# Designing a minibinder against a DUF302 protein

The target was a DUF302 domain-containing protein from Niastella yeongjuensis, and the binder was an 85-residue helical minibinder.

Target sequence: MTSIEITIRRISIISHRPFGEVIQKLERAVGHPEMQAFHQGILQAKNNTELERMVQEATGPDGLMEFYRFDSGEVLRKWQHDEQPHLMRFLIGNPVIMRSMAKSVPDAAAYAPVTILVHQREDGVYLSYDLMESLLAPYGDEPALAFAKDLDIKVTQLLEKVAK

Starting binder: SLSPEELRAAVERFFERHPPSDAVRERVSAFFDDDDPNEAALEVLRAGLARAEAAAASGDDEEAYDIFLFNLMVALMLQNDDDDD

Folding the sequences together gives this model.
Amino acid sequence: MTSIEITIRRISIISHRPFGEVIQKLERAVGHPEMQAFHQGILQAKNNTELERMVQEATGPDGLMEFYRFDSGEVLRKWQHDEQPHLMRFLIGNPVIMRSMAKSVPDAAAYAPVTILVHQREDGVYLSYDLMESLLAPYGDEPALAFAKDLDIKVTQLLEKVAK
Amino acid sequence: SLSPEELRAAVERFFERHPPSDAVRERVSAFFDDDDPNEAALEVLRAGLARAEAAAASGDDEEAYDIFLFNLMVALMLQNDDDDD
């Protein structure tokens, strides 16, 4: 058994827009393919040129797509029987970008797709993301870190636009 | 870390709780039947399955399945890169 400690850099961007508006802006900023058809096409693709084209068609203007969302606030509201904070968790990413990191650092798959937490607090709506560069830093692999930094820029810019 | 045979068995146990389409099942079978599997692809599936199982333990079966499929896509791309040619 071996273990490593990872120092994570979490960014949080604060929006003063209503929670529902922030969610709508995030929805519009990422791709939303029909997921069953998307998965079937990926499984039937004969080469990476086809796979990359399908991912490009499925992503939004910034090269990202949504894979999943979960209304964590709804769960808390039902469990506690009172009005709850608005809290939603998104899985967002791009499998082609992840392949580029995983080629030399397969453990990047432990963090894919990336998580965005959107949380209404007293002073605004927080959009939080853990930088992939910080997660991969202990591996010391320059090619994977370069792709992780590029992903982090894409995600950070997405969140900045959504938060305005 | 799981051998390829142990990983295949773990994926099959995951599929018992999260039944896949026939297409997914066939593609996974073809991946494990390959005589010369890409090592990074195996590791991606290993890490991706572990993350999917953690999500399932938290009670979200749709999240678990989506995480698995994401990492299957990544693993298939790695296998296709012809790194064994």

The site combined target helices, bearing I42, L43, P95, M98 and R99, with strand residues F67, Y68, R89 and L91 and a loop through A112 and P113. Binder helix 4 made most of the contacts. Every structure and outcome here was computed rather than measured.

Each round applied several binder edits to the working design, the best so far, and was compared with it.

## Round 1: A23I, R27K, L78A

Binder A23 grazed target L43, R27 rested against it, and L78 covered target R99, A102 and K103. With these edits, the predicted association deteriorated sharply, so they were discarded. I23 and K27 both engaged target L43, but A78 only brushed R99. Losing leucine's nonpolar cover probably outweighed the gains.

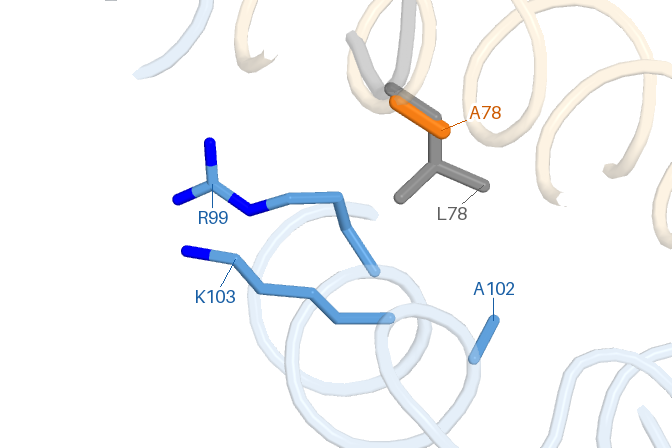
L78A beside target R99, A102 and K103, with the old side chain gray, the new one orange and target residues blue. The close-ups each come from a single predicted structure, whose polar contacts are dashed; some don't hold up in repeat predictions, and the text doesn't count them.

## Round 2: E43Q, D60H, M73I

Binder E43 sat near the like-charged target D107, D60 hydrogen-bonded to target Y68, and M73 touched target F38, H39, I42 and P95. Following these edits, the modelled complex was more stable, and all were carried forward. Q43 replaced repulsion with a hydrogen bond to D107, H60 shifted to the target's F70, and I73 kept its neighbors except H39. Charge relief or a more rigid hydrophobic side chain may have helped.

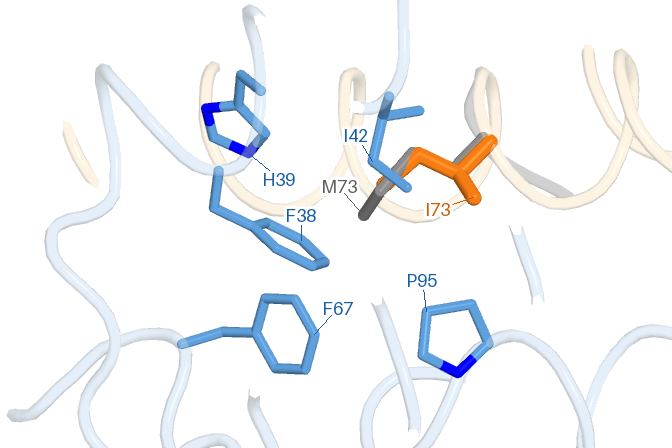
M73I among target F38, H39, I42, F67 and P95.

## Round 3: A40G, L69F, F70V

Binder A40 touched target P106, L69 met target H39, and F70 filled a pocket including target F67, P95, M98 and P113. Were these edits made, recognition was predicted to continue about unaltered, so the working design stood. G40 loosened its contact and V70 retained only target F67, M98 and P113, while F69 spread onto I42 and L43. The added ring may have offset the lost one.

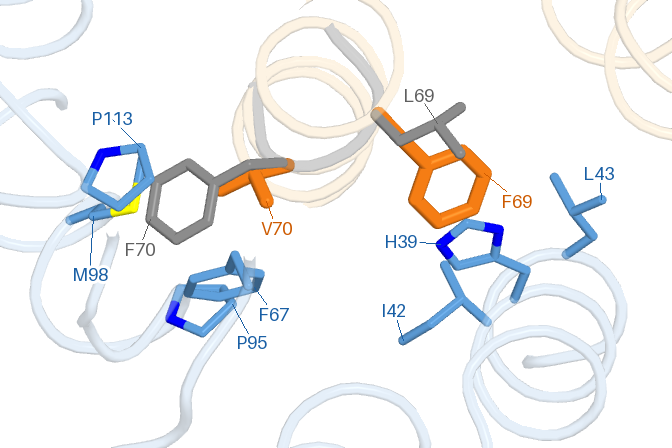
F70V and L69F with target H39, I42, L43, F67, M98 and P113.

## Round 4: A47I, E62Q, E63Q, F70M

Binder A47 touched target A109 and A110, E62 grazed Y68, E63 formed a salt bridge with R89, and F70 occupied its pocket. Consider this set, which tended to worsen predicted binding and was dropped. I47 added target D107, but Q62 lost contact, Q63 lost R89 and L91, and M70 filled less of the pocket. Removing the charge pair was one plausible cost.

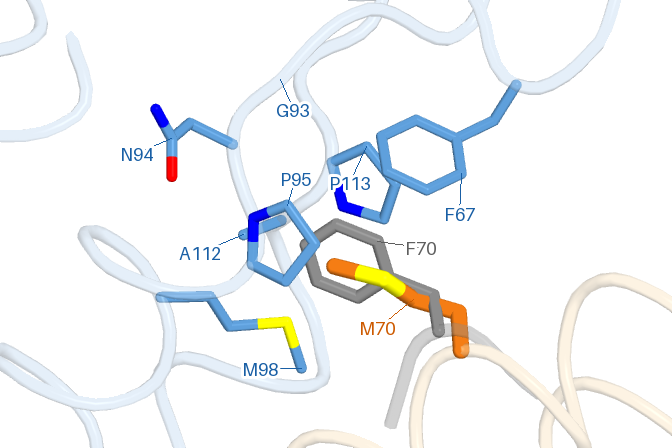
F70M near target F67, P95, M98 and P113.

## Round 5: V44W, I67K, F70W

Binder V44 lay against target P106 and A109, I67 against L91, and F70 in its pocket. It seemed that these edits were highly unfavorable to predicted binding, and none was kept. The binder could not be placed reliably, leaving no new contacts to interpret. Bulky tryptophans might have crowded the interface, and a charged lysine probably suited target L91 poorly.

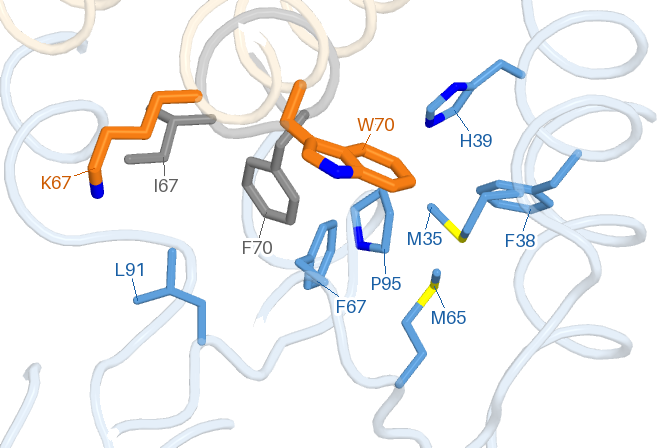
F70W and I67K with target F38, H39, F67, L91 and P95.

## Round 6: A23L, A47V, D66E, L69M

Binder A23 grazed target Q40 and L43, A47 touched A109 and A110, D66 brushed F67 and Y68, and L69 met H39. With these edits, the computed association improved, and all entered the working design. L23 settled against target Q40, L43 and Q44, and V47 added D107. E66 remained peripheral and M69 kept target H39. Modest hydrophobic growth at 23 and 47 likely helped, although neither was isolated.

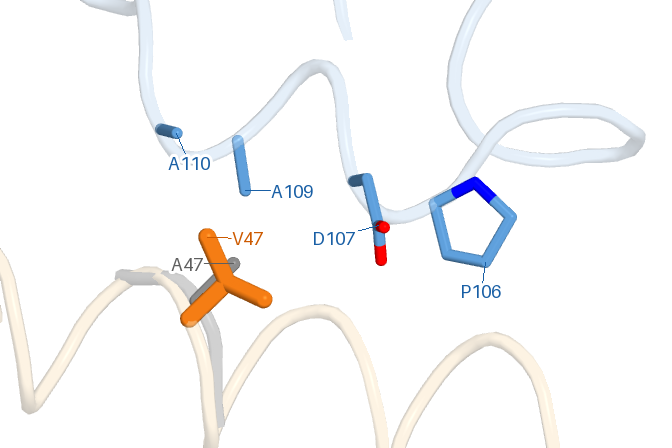
A47V beside target P106, D107, A109 and A110.

## Round 7: A56S, E62Q, N80R

Binder A56 had no lasting contact, E62 lay against target Y68, and N80 hydrogen-bonded to target N48. Following these edits, the modelled complex was about equally stable, so they were not adopted. S56 stayed clear, Q62 kept target Y68, and R80 bonded to the backbone of target A45 instead. One polar contact apparently substituted for another.

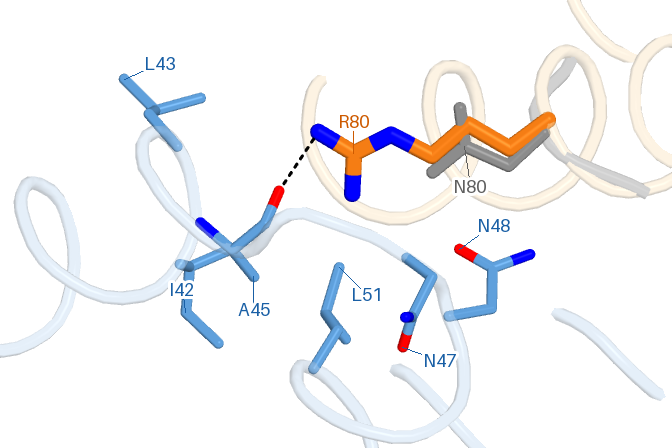
N80R near target A45, N47 and N48.

## Round 8: R51W, E63I, I67S

Binder R51 hydrogen-bonded to the backbone of target A112 and P113, E63 paired with R89, and I67 covered L91. Were these edits made, recognition was expected to deteriorate greatly, and they were rejected. W51 merely grazed target A110, I63 kept only Y68, and S67 scarcely reached L91. Arginine can offer several hydrogen-bond donors to backbone carbonyls; losing those bonds, the salt bridge and hydrophobic cover together probably explained the fall.

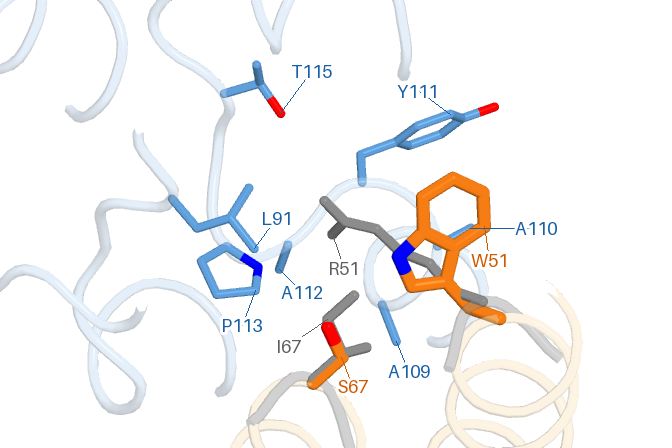
R51W and I67S with target L91, A110, A112 and P113.

## Round 9: Q43E, H60G, M69L

Binder Q43 hydrogen-bonded to target D107, H60 touched the target's F70, and M69 met H39. Consider this combination, which tended to leave predicted binding alone and was not retained. E43 again faced a like charge, G60 lost contact, and L69 kept target H39. Such tolerance hinted that M73I mattered most in round 2, although it was never tested alone.

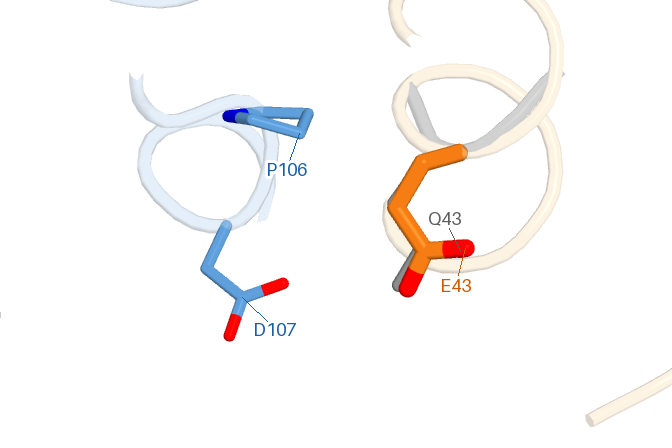
Q43E beside target P106 and D107.

## Round 10: V74A, M77Q, L78E

Binder V74 touched target P95, M98 and R99, M77 nestled among L51, P95 and V96, and L78 covered R99, A102 and K103. It seemed that these edits were unfavorable to computed binding, so the working design stayed. Q77 gained a hydrogen bond to target E52, and E78 formed salt bridges with R99 and K103. However, A74 and Q77 both lost P95. Polar bonds, which compete with water, apparently could not repay the lost hydrophobic packing.

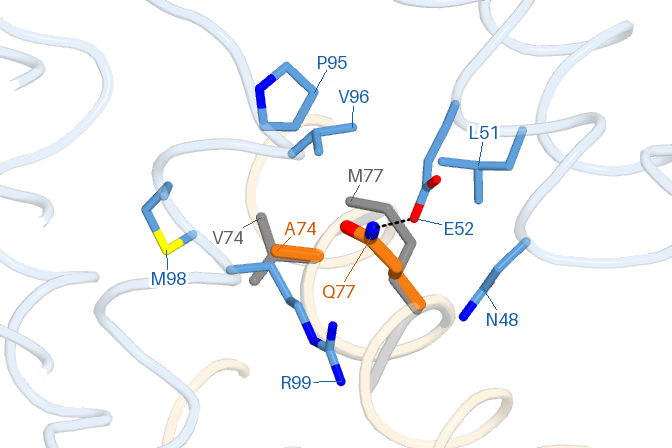
M77Q and V74A with target L51, E52, P95, V96 and R99.

## Round 11: R51F, E63L, L78W

Binder R51 held the target's loop backbone, E63 paired with target R89, and L78 covered R99, A102 and K103. With these edits, the predicted association deteriorated severely, and they were set aside. W78 kept leucine's partners, but F51 touched only target A110 and L63 only Y68. As in round 8, nonpolar replacements could not supply the backbone bonds or the salt bridge, the likeliest cause.

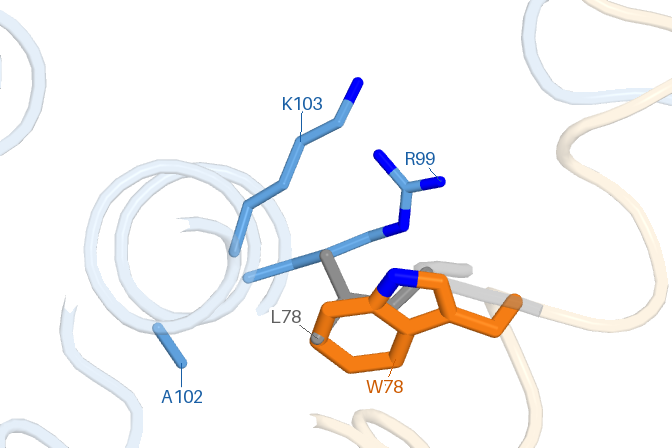
L78W against target R99, A102 and K103.

## Round 12: V47K, E62L, I67M, V74W

Binder V47 touched target D107, A109 and A110, E62 met Y68, I67 met L91, and V74 lay against P95, M98 and R99. Following these edits, the modelled complex was far less stable, so none was kept. K47 gained a salt bridge to target D107, L62 kept Y68, and M67 added P113. W74 lost target P95, and distant contacts rearranged, suggesting that its bulk displaced the binder.

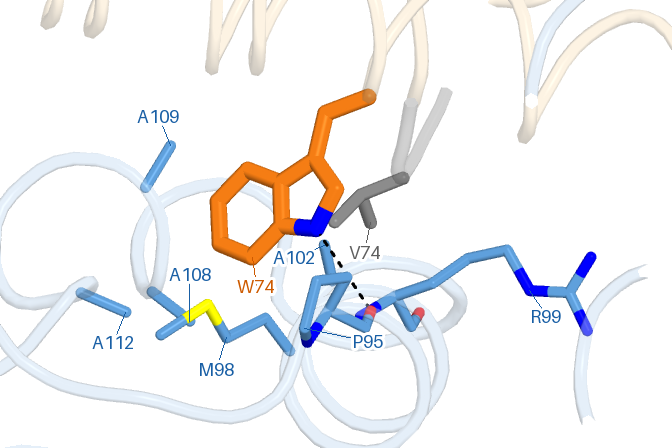
V74W among target P95, M98, R99 and A102.

## Round 13: H60D, E66Y, N71S

Binder H60 touched the target's F70, E66 grazed M35, H39 and F67, and N71 brushed A109 and A112. Were these edits made, recognition was predicted to stay about the same, and the working design remained. D60 regained its bond to target Y68, Y66 lay against M35, H39 and Y68, and S71 lost contact. These positions probably contributed little.

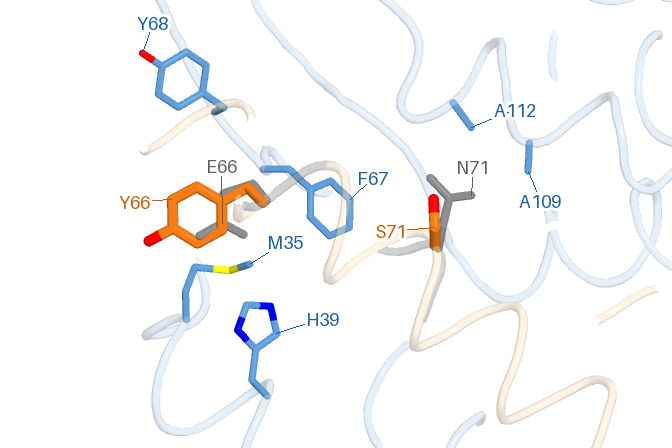
E66Y and N71S with target M35, H39, Y68, A109 and A112.

## Round 14: R27W, M69L, F70K, N71L

Binder R27 hydrogen-bonded to the backbone of target L43, M69 met H39, F70 filled its pocket, and N71 skimmed A109 and A112. Consider these edits, which tended to worsen predicted binding and were discarded. W27 lost the backbone bond, while binder L23 and V24 left target L43. L69 kept target H39 and L71 met A109, but K70 retained only F67 and P113. A charge in this nonpolar pocket was probably costly.

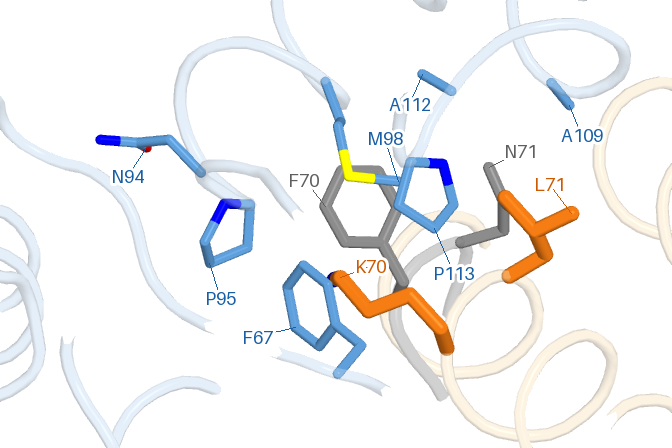
F70K and N71L with target F67, P95, M98, A109 and P113.

## Round 15: H60V, F70V, V74W

Binder H60 touched the target's F70, while binder F70 and V74 shared target P95 and M98. It seemed that these edits were very unfavorable to predicted binding, and they were dropped. V60 kept its partner, V70 held only target F67 and P113, and W74 reached into phenylalanine's former pocket. Binder I73 lost target P95, and M77 lost its backbone bond to N48. Since F70V had been tolerated in round 3, tryptophan was the stronger suspect.

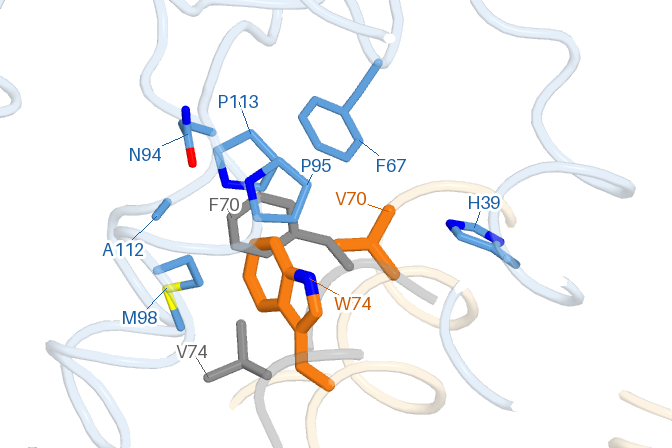
F70V and V74W with target F67, P95, M98, A112 and P113.

## The final design

The best design came from round 6 and carried A23L, E43Q, A47V, D60H, D66E, L69M and M73I. It was predicted to bind better than the start, with a confidently modelled interface.

Final binder: SLSPEELRAAVERFFERHPPSDLVRERVSAFFDDDDPNEAALQVLRVGLARAEAAAASGHDEEAYEIFMFNLIVALMLQNDDDDD

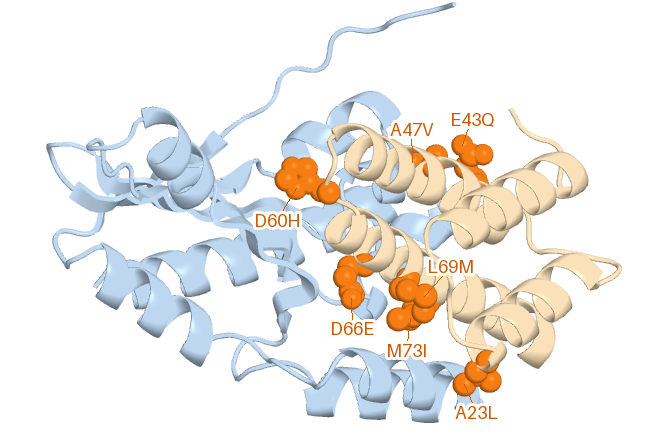
The final complex, with the target pale blue, the binder pale orange and changed side chains as orange spheres.

## What this target wants

Because edits came in groups, these preferences remain inferences. The predictions favored a hydrophobic face on binder helix 4: F70, I73, V74 and M77 around target P95, with I67 against target L91 and L78 over R99, A102 and K103. They also favored keeping binder R51 for the target's loop backbone and E63 for target R89, although every edit of R51 came with one of E63.

Moderate nonpolar side chains, leucine at binder 23 and valine at 47, appeared to suit the flanks. Binder positions 43, 60, 62, 66, 69 and 80 tolerated some variation.

The predictions argued against tryptophan at binder 74, lysine at 70, nonpolar replacements at 51 and 63, and trading hydrophobic packing at 74, 77 and 78 for polar bonds.